# An antibody Fv against primosomal replication protein N

The target was primosomal replication protein N from Sphaerotilaceae.

Target sequence: MNRVLLTAQLLERAVMRYTPAGLPALDVRLAHASQVEHAGQARQVSMEIHATAIGDVALELGRLAVGTTAEFTGFLGKQRHGKGVMLHISAFVSSPQSPELN

Starting Fv: VH: EVQLLESGGGLVQPGGSLRLSCAASGFTFSSYLMSWVRQAPGKGLEWVSSIDKDEDDKYYADSVKGRFTISRDNSKNTLYLQMNSLRAEDTAVYYCARISRISDSGYPVLDVWGQGTTVTVSS VL: QAVLTQPASLSASPGASASLTCTLRSGLSVGKYSIYWYQQKPGSPPQYLLRYKSDSNKQQGSGVPSRFSGSKDASANAGILLISGLQSEDEADYYCMIHTIDAQVFGGGTKLTVL

Structure prediction before any mutation:
């Protein structure tokens, strides 16, 4: 099983490209911040992660405004370059959050 | 005036090697993805390999994986196909084709094709 | 099982219509794919004709007459190339094509004869 559910803000997206097989592909950077229970204690989690989408999801992601929060479903896999991992996005649902301005 | 011209085909024995070239003119070669597509005598089209603009991603048909290598030299406007360990079933006309850019048409079309170069693999 | 299946040949009279099918194997849904069509005349490389995903998402190739059109038959899991008002120069081989995650996939081709 390799399934990830992540609520994150779209920080940045690259220019849409085609894979050599001819599907649209889009690389993005996501920001996540939450509070989780870990070892019986509240813990703040904050991270940025590279992600990619291929096919129709890439086209949909290309229309998502930078700064929007969404719920991403996908799986972890290799980055295109280097030795790290990235999120491979299979679906997302927009979930805008209003910032608290006080 | 947009043209692709393949060369390097010929007769080769099984197990042999051959390098195909595709010379591009009339467009900005370095901004396009490229494909090789082949057609065996009396048969249909078969995609062989594709490459992105800067050689970061290279894709191959299962039938040629490990034997063929696609490459490009953007300074010479040339696409290549190195074919090793050739087999009789590799006998075909090999076409070079350009994949249209998102900025040109929004969808990836093999919009320019060369005339083809013939590879014959025979004892 | 071939990914795309096309009939090997089809004949039709001048002025009539020809309907060329491109059937996806089970496990693939025609609704999810753009179906690309290419024409090849003897001794020549293929030429792009058109792409069809839906009535609102399609493209005619440059210089391709409007008598060439695309559609789909969902119940048959097939893409369709319709050629109306057939002319003798339409006699050619016709290939459908789709993009998958890791390949470009052509059908086997249909030889259209205009009698």
């Amino acid at each position: 099983m390799n399934r990830v559910l992540l609520t994150a803000q779209l920080l940045e997206r690259a220019v849409m490209r085609y894979t050599p097989a001819g599907l649209p592909a889009l690389d993005v950077r996501l920001a996540h911040a939450s509070q989780v229970e870990h070892a019986g204690q509240a813990r703040q989690v904050s991270m940025e992660i590279h992600a990619t989408a291929i096919g129709d999801v890439a086209l949909e992601l290309g229309r998502l405004a930078v700064g929007t929060t969404a719920e991403f479903t996908g799986f972890l896999g290799k980055q295109r370059h280097g030795k790290g991992v990235m999120l491979h996005i299979s679906a997302f649902v927009s979930s805008p959050q209003s910032p608290e301005l006080n | 005036e947009v043209q692709l011209l393949e060369s390097g085909g010929g007769l080769v024995q099984p197990g042999g090697s051959l390098r195909l070239s595709c010379a591009a003119s009339g467009f900005t070669f370095s901004s396009y993805l490229m494909s090789w597509v082949r057609q065996a005598p009396g048969k249909g089209l078969e995609w062989v390999s594709s490459i992105d603009k800067d050689e970061d991603d290279k894709y191959y048909a299962d039938s040629v994986k490990g034997r063929f290598t696609i490459s490009r030299d953007n300074s010479k406007n040339t696409l290549y196909l190195q074919m090793n360990s050739l087999r009789a079933e590799d006998t075909a006309v090999y076409y070079c084709a350009r994949i249209s850019r998102i900025s040109d048409s929004g969808y990836p079309v093999l919009d320019v094709w060369g005339q083809g170069t013939t590879v014959t693999v025979s004892s | 099982q071939a990914v795309l299946t096309q009939p090997a040949s089809l004949s039709a009279s001048p002025g009539a219509s020809a309907s060329l099918t491109c059937t996806l194997r089970s496990g693939l849904s025609v609704g999810k794919y753009s179906i690309y069509w290419y024409q090849q005349k003897p001794g020549s490389p293929p030429q792009y004709l058109l792409r069809y995903k839906s009535d609102s998402n399609k493209q005619q190739g440059s210089g391709v007459p409007s008598r060439f059109s695309g559609s789909k038959d969902a119940s048959a899991n097939a893409g369709i190339l319709l050629i109306s008002g057939l002319q003798s120069e339409d006699e050619a081989d016709y290939y459908c094509m789709i993009h998958t995650i890791d390949a470009q996939v052509f059908g086997g081709g249909t030889k259209l004869t205009v009698l």

The site centred on Arg17 to Pro24, where two strands are joined by a turn at Pro20 and Ala21. Ile54, Gly55 and the helical residues Asp56 and Leu59 formed one flank, and the loop residues Arg80 and His81 another. All structures and binding effects described here were computed, and however reasonable they look, none was measured.

Antibody residues carry H: or L: for the heavy or light chain and are numbered sequentially along each chain. Target residues have no prefix. Each trial was made from, and compared with, the best design so far, called the template.

## The light chain and CDR-H3 at the turn and helix

In trial 1, L:His99Met in CDR-L3 improved predicted binding. The histidine had rested against Ala21 and Gly22, and methionine kept these contacts while also reaching Leu23. A flexible, nonpolar chain probably fitted this patch better than a polar ring. Elsewhere, H:Tyr59 met Thr19, and H:Tyr107 gained a hydrogen bond to Asp56 and contact with Leu59. H:Asp57 lost its salt bridge to Arg17, and H:Ile102 left Met16 and Arg17. The variant became the template.

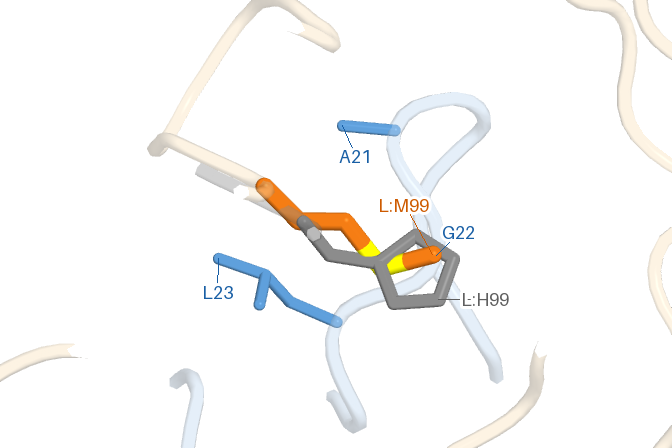
L:His99Met beside Ala21, Gly22 and Leu23, with the old side chain gray, the new one orange and target residues blue. Dashes in these pictures mark polar contacts in a single prediction; the text follows the consensus of the predictions, so the two can differ.

Trial 2, L:Lys53Asn in CDR-L2, came out behind in the prediction. Lysine had formed a salt bridge with Asp56, which the shorter, neutral asparagine hardly reached. Losing this charge pair was the likely cost.

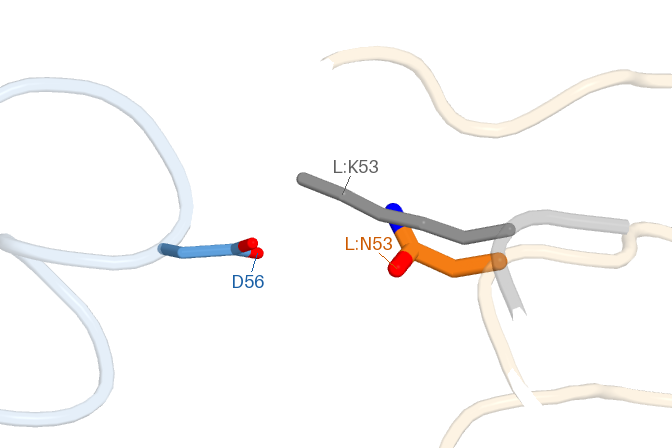
L:Lys53Asn with target Asp56.

Trial 3 combined H:Leu33Ala + H:Tyr107Val and was predicted to be severely damaging. In the template, H:Leu33 of CDR-H1 lay against Tyr18, while H:Tyr107 of CDR-H3 covered Pro24 and Leu59 and hydrogen-bonded to the side chain and backbone of Asp56. The variant could not be placed reliably on the target. Both mutations removed nonpolar surface, and valine lacks a hydroxyl, but their effects could not be separated.

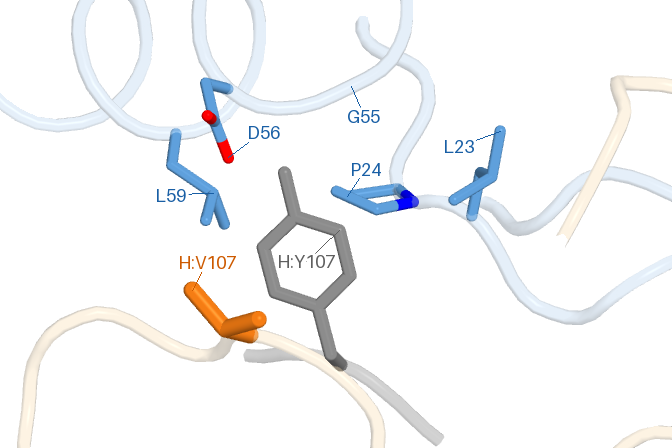
H:Tyr107Val with Leu23, Pro24, Gly55, Asp56 and Leu59.

## CDR-H2 around Pro20

In trial 4, H:Tyr59Phe left predicted binding essentially unchanged. Either ring lay across Thr19, Pro20 and Ala21, suggesting that the hydroxyl added little here. The template kept its tyrosine.

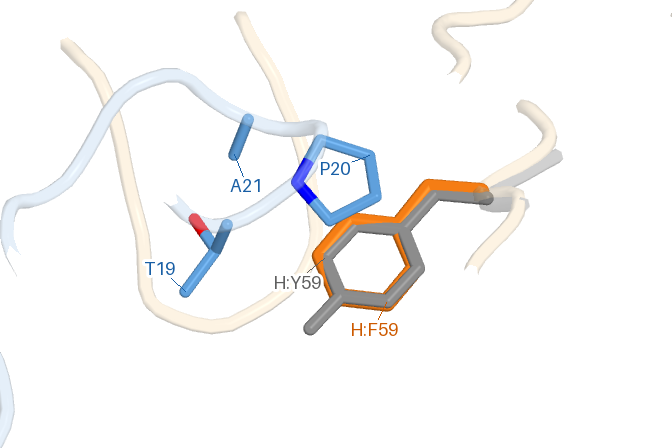
H:Tyr59Phe beside Thr19, Pro20 and Ala21.

The trial 5 variant, H:Asp57Glu + H:Ser105Gly, was predicted to bind better. Glutamate, longer by a methylene, stayed against Pro20 but paired with Arg17 instead of Arg80. Its neighbour H:Asp56 took up a salt bridge to Arg80 and a hydrogen bond to His81. In CDR-H3, H:105 only grazed Leu59 as either serine or glycine. Giving each arginine an acidic partner could explain the gain, although neither mutation was tested alone. Both were carried forward.

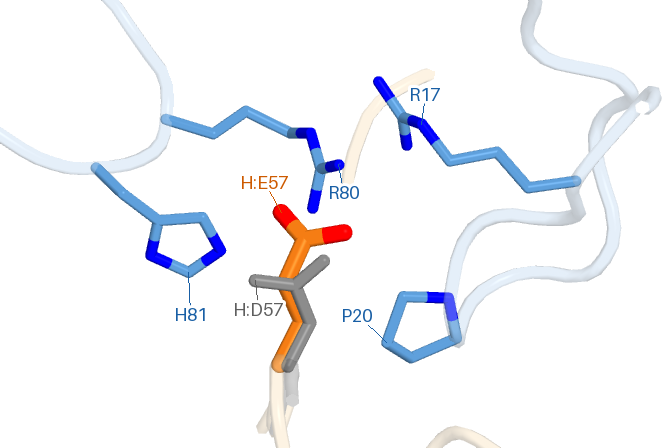
H:Asp57Glu with Arg17, Pro20, Arg80 and His81.

Trial 6, H:Asp52Tyr, was far inferior by the score. The aspartate had by now only marginal contact with Tyr18 and Pro20. Tyrosine pressed against Tyr18 and Thr19 and hydrogen-bonded to the Tyr18 backbone, and CDR-H3 gained contacts with Pro24 and Leu59. However, H:Ser50 lost its packing and hydrogen bond at Pro20, and H:Asp56 lost its bridge to Arg80. The large ring seemed to win new contacts at the expense of more valuable ones.

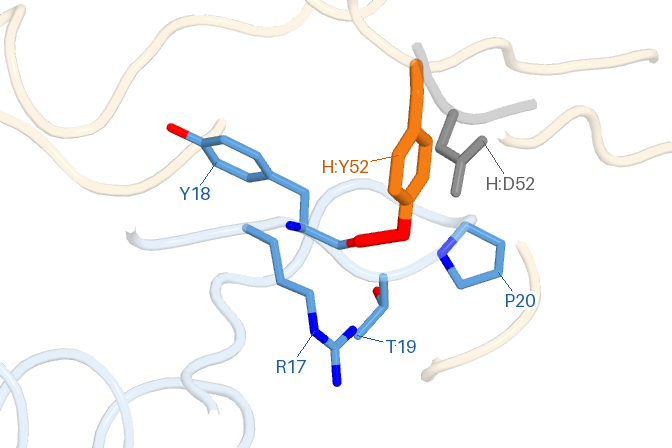
H:Asp52Tyr with Arg17, Tyr18, Thr19 and Pro20.

With H:Ser50Thr in trial 7, predicted binding was sharply reduced. Threonine preserved the hydrogen bond to the Pro20 backbone but not serine's close packing, and the binding pose moved. H:Ile102 picked up Met16, Pro24 and Leu59, while H:Asp56 and H:Glu57 lost their polar links to Arg80, His81 and Arg17. There was apparently no room for an extra methyl group so near the turn.

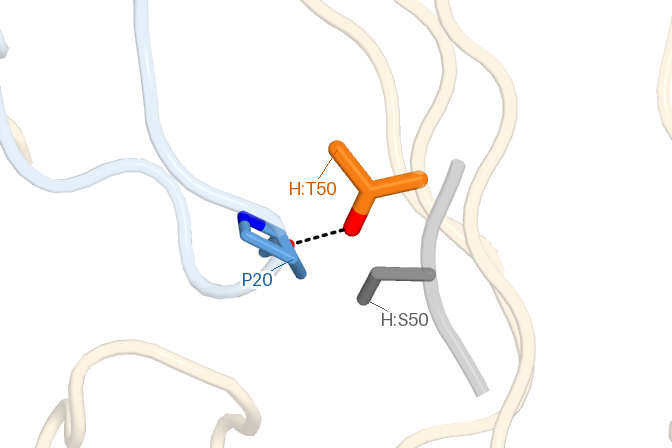
H:Ser50Thr next to Pro20.

## CDR-L3 and the loops surrounding the turn

Trial 8, L:Met99Phe, came out far behind in the prediction. Phenylalanine touched Ala21, Gly22 and Leu23 just as methionine had, and the losses appeared in the heavy chain. H:Tyr107 gave up Pro24 and its bond to the Asp56 backbone, and H:Pro108 came away from Tyr18. A rigid ring at this position may have disturbed the seating of CDR-H3.

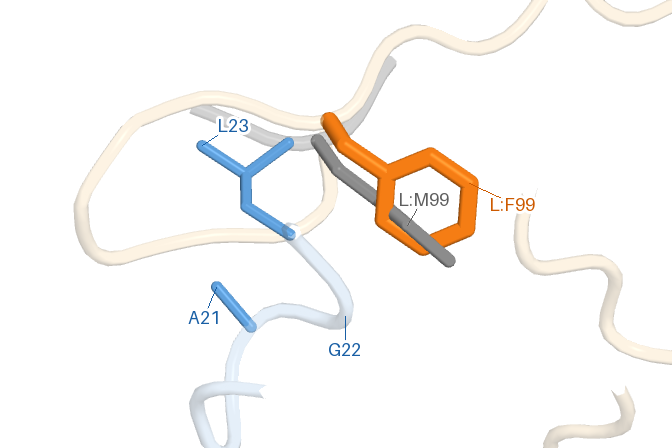
L:Met99Phe with Ala21, Gly22 and Leu23.

Trial 9 introduced H:Lys58Ile + H:Tyr107Gly, and the variant was predicted to bind much worse. H:58 in CDR-H2 remained at the fringe of Pro20. H:Tyr107 had spanned Leu23, Pro24 and Leu59 while bonding to Asp56, whereas glycine held no consistent contact. Removal of the tyrosine, perhaps with added loop flexibility, was the likelier cause, though it was not isolated.

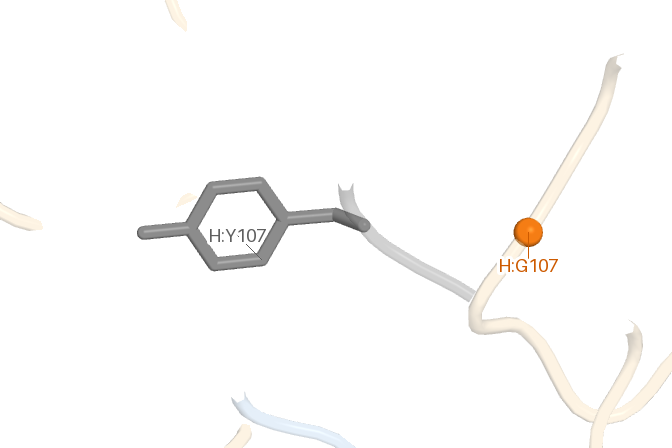
H:Tyr107Gly, with the old binder laid onto the new pose and no target residue near enough to draw.

In trial 10, L:Ala103Tyr in CDR-L3 was predicted to be highly damaging. Both side chains merely brushed Ala21, and H:Tyr107 and L:Lys53 even gained packing against Asp56. The contacts did not explain this result.

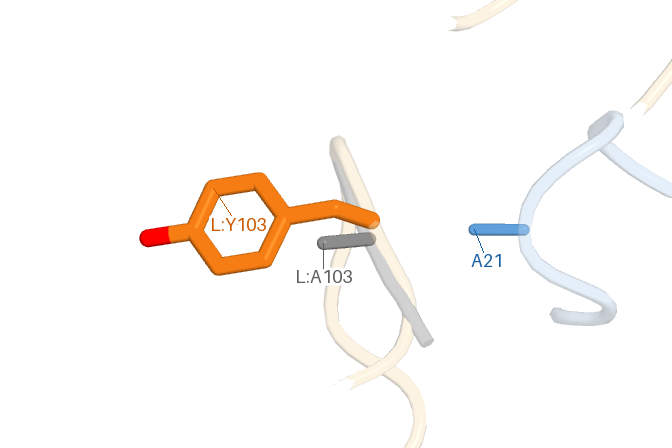
L:Ala103Tyr near Ala21.

Trial 11, H:Gly105Val + L:Lys53Gln + L:Ala103Ile, greatly reduced predicted binding. No dependable pose emerged. In the template, H:Gly105 and L:Ala103 had scarcely met Leu59 and Ala21, respectively, while L:Lys53 paired with Asp56. Glutamine removed the charge needed for that pair, and the branched valine and isoleucine may have strained their loops, but the share of each was unknown.

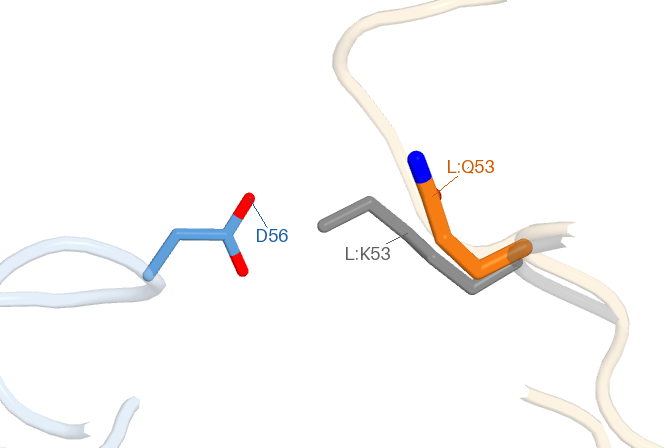
L:Lys53Gln with target Asp56, the variant laid onto the template's pose.

For trial 12, H:Asp52Asn + L:Ile101Gly + L:Gln104Leu was far inferior by the score. Its placement on the target was also uncertain. H:Asp52 had been peripheral, but in CDR-L3, L:Ile101 had leaned on Ile54, and L:Gln104 had both touched Ala21 and hydrogen-bonded to its backbone. Glycine offers no side chain for packing and leucine no amide for bonding, so either loss could have contributed.

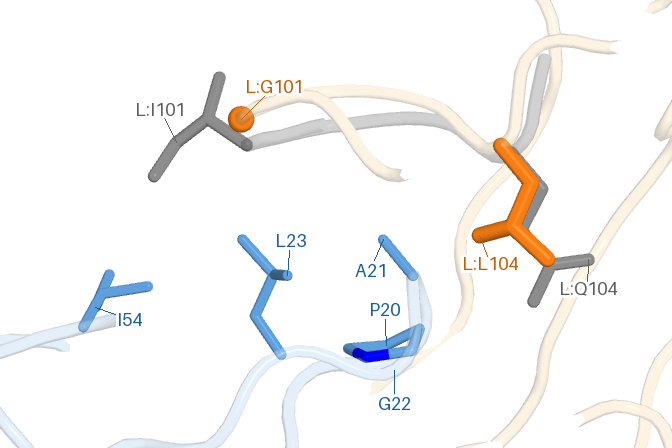
L:Gln104Leu and L:Ile101Gly with Pro20, Ala21, Gly22, Leu23 and Ile54, the variant laid onto the template's pose.

## The central contacts and their rim

Trial 13, H:Ile99Leu + H:Arg101Val + L:Met99Asn, came out ahead in the prediction. In CDR-H3, H:Leu99 made only glancing contact with the turn, much like the isoleucine before it, while H:Val101 settled against Tyr18, which arginine had hardly touched. L:Asn99 retained Gly22 and Leu23 and exchanged packing at Ala21 for a hydrogen bond to its backbone. L:Asn57 gained a bond to Asp56, and L:Gln104 moved its backbone bond from Ala21 to Pro20. A compact nonpolar group suits an aromatic face, and an amide suits exposed backbone, so both may have helped. All three mutations entered the template together.

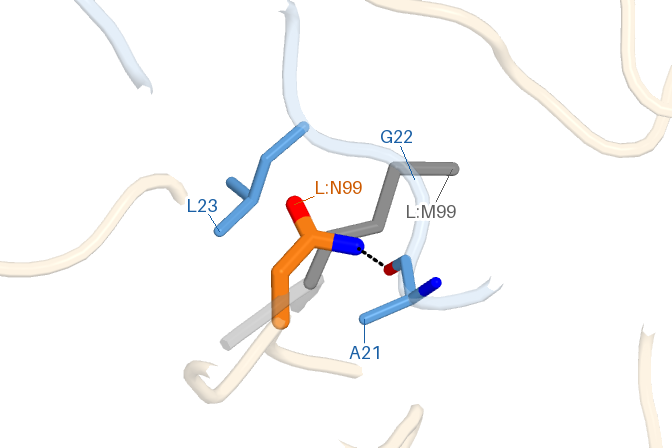
L:Met99Asn with Ala21, Gly22 and Leu23.

In trial 14, H:Ile51Ala + L:Ala103Leu was predicted to be tolerated, with no clear gain, and was not adopted. H:51 in CDR-H2 stayed at the edge of Pro20, and L:103 at the edge of Ala21. The bond from H:Asp56 to His81 and the contact of H:Tyr59 with Thr19 disappeared without evident cost. Leucine's acceptance suggested that L:103 did not strictly need to be small.

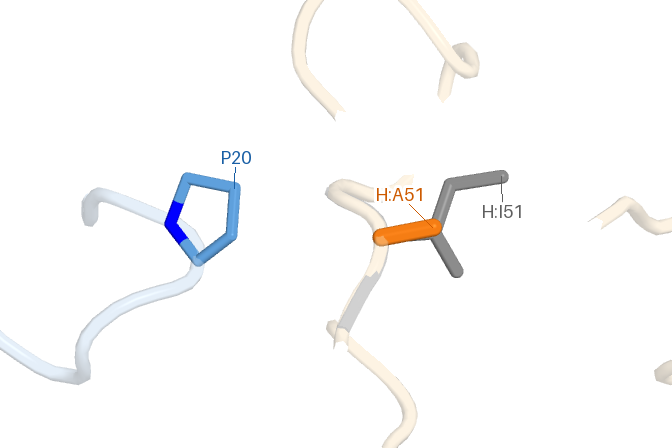
H:Ile51Ala near Pro20.

Trial 15 tested H:Tyr107Asn, and predicted binding was reduced. Tyrosine had lain over Leu23, Pro24, Gly55 and Leu59 and bonded to Asp56, but asparagine only skimmed Pro24. The bond from L:Asn57 to Asp56 also went. This single mutation showed the tyrosine's value in the model, which probably came from combining a broad ring with a far-reaching hydroxyl.

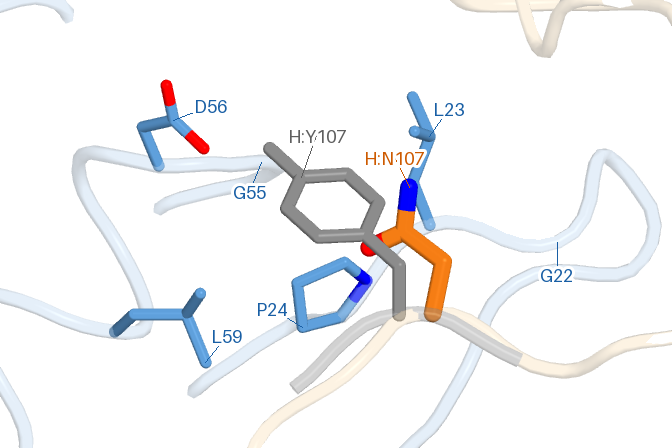
H:Tyr107Asn with Gly22, Leu23, Pro24, Gly55, Asp56 and Leu59.

Trial 16, L:Ala103Ser, came out about level in the prediction. Like alanine, serine had little contact with Ala21, so its hydroxyl presumably had nothing to add. Alanine was retained.

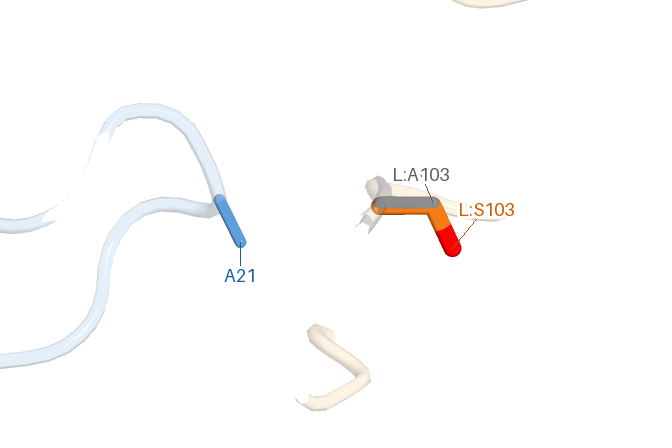
L:Ala103Ser near Ala21.

In trial 17, H:Glu57Asp + L:Asn99Tyr + L:Asp102Glu was predicted to bind much worse. H:Asp57 stayed on Pro20 but switched from Arg17 back to Arg80. L:Tyr99 covered Ala21 to Leu23 without asparagine's backbone bond, and L:102 remained peripheral to Ala21. Hydrogen bonds from H:Asp56 to His81, L:Asn57 to Asp56 and L:Gln104 to Pro20 were lost. The result echoed phenylalanine at L:99, although the other mutations may have contributed.

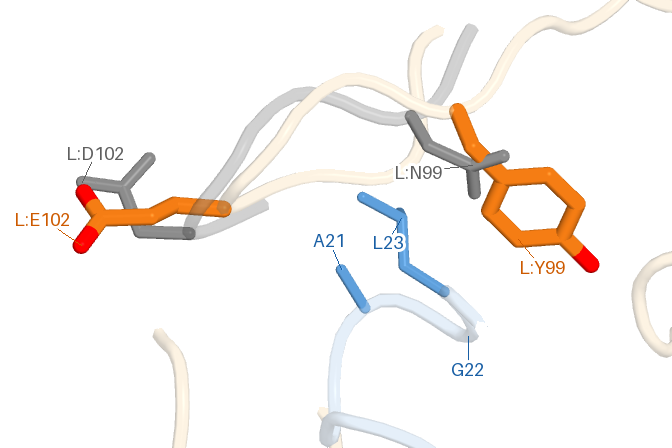
L:Asn99Tyr and L:Asp102Glu with Ala21, Gly22 and Leu23.

With L:Thr100Ala in trial 18, predicted binding was about the same, and the template stood. Neither side chain at this CDR-L3 position did more than graze Ala21 and Leu23, consistent with a minor role at the interface.

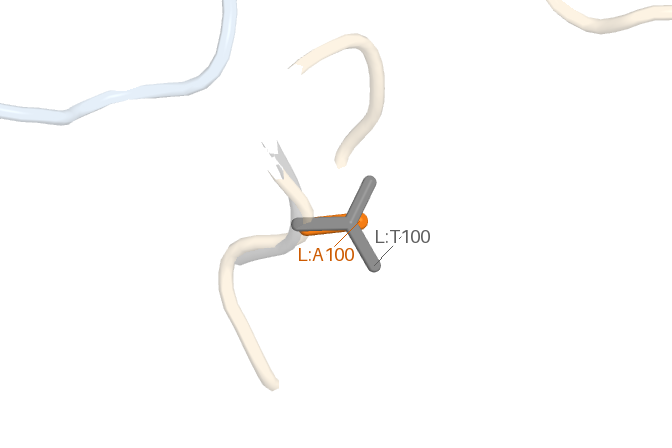
L:Thr100Ala, with no target residue near enough to draw.

## The whole interface

The best design was the trial 13 variant, which differed from the start by H:Asp57Glu + H:Ile99Leu + H:Arg101Val + H:Ser105Gly + L:His99Asn. It was far superior to the starting Fv by the score, and its interface was modelled with confidence.

Final Fv: VH: EVQLLESGGGLVQPGGSLRLSCAASGFTFSSYLMSWVRQAPGKGLEWVSSIDKDEDEKYYADSVKGRFTISRDNSKNTLYLQMNSLRAEDTAVYYCARLSVISDGGYPVLDVWGQGTTVTVSS VL: QAVLTQPASLSASPGASASLTCTLRSGLSVGKYSIYWYQQKPGSPPQYLLRYKSDSNKQQGSGVPSRFSGSKDASANAGILLISGLQSEDEADYYCMINTIDAQVFGGGTKLTVL

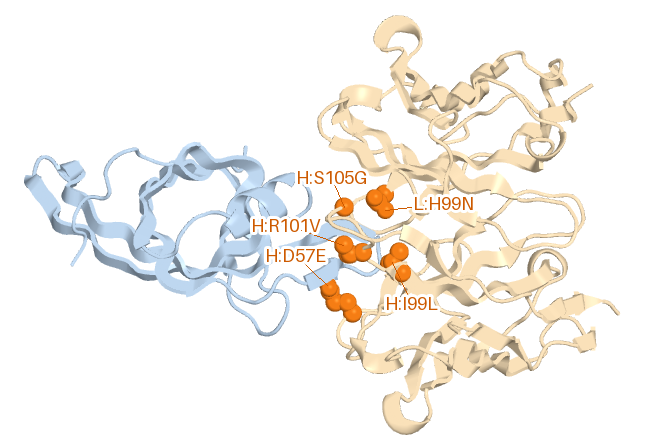
The final complex, with the target pale blue, the binder pale orange and side chains that differ from the start as orange spheres.

The predictions favored a binder that held the Pro20 turn through its backbone, using a small serine at H:50 and amides at L:99 and L:104, with an aromatic ring at H:59 alongside. Aliphatic side chains at H:33 and H:101 met Tyr18, as did H:Pro108, and L:Ile101 met Ile54, although none of these was tested alone. On the helical flank, the predictions favored tyrosine at H:107 and a positive charge at L:53 facing Asp56. On the basic flank, the preferred arrangement set H:Asp56 against Arg80 and His81, and H:Glu57 against Arg17.

The changes to avoid, by the same predictions, were added bulk at H:50, large aromatic rings at H:52, L:99 or L:103, a smaller residue at H:107 and a neutral one at L:53. Phenylalanine at H:59, alanine at L:100 and serine at L:103 were tolerated. Overall, the modelled target rewarded a close fit around the turn that left both flanks engaged.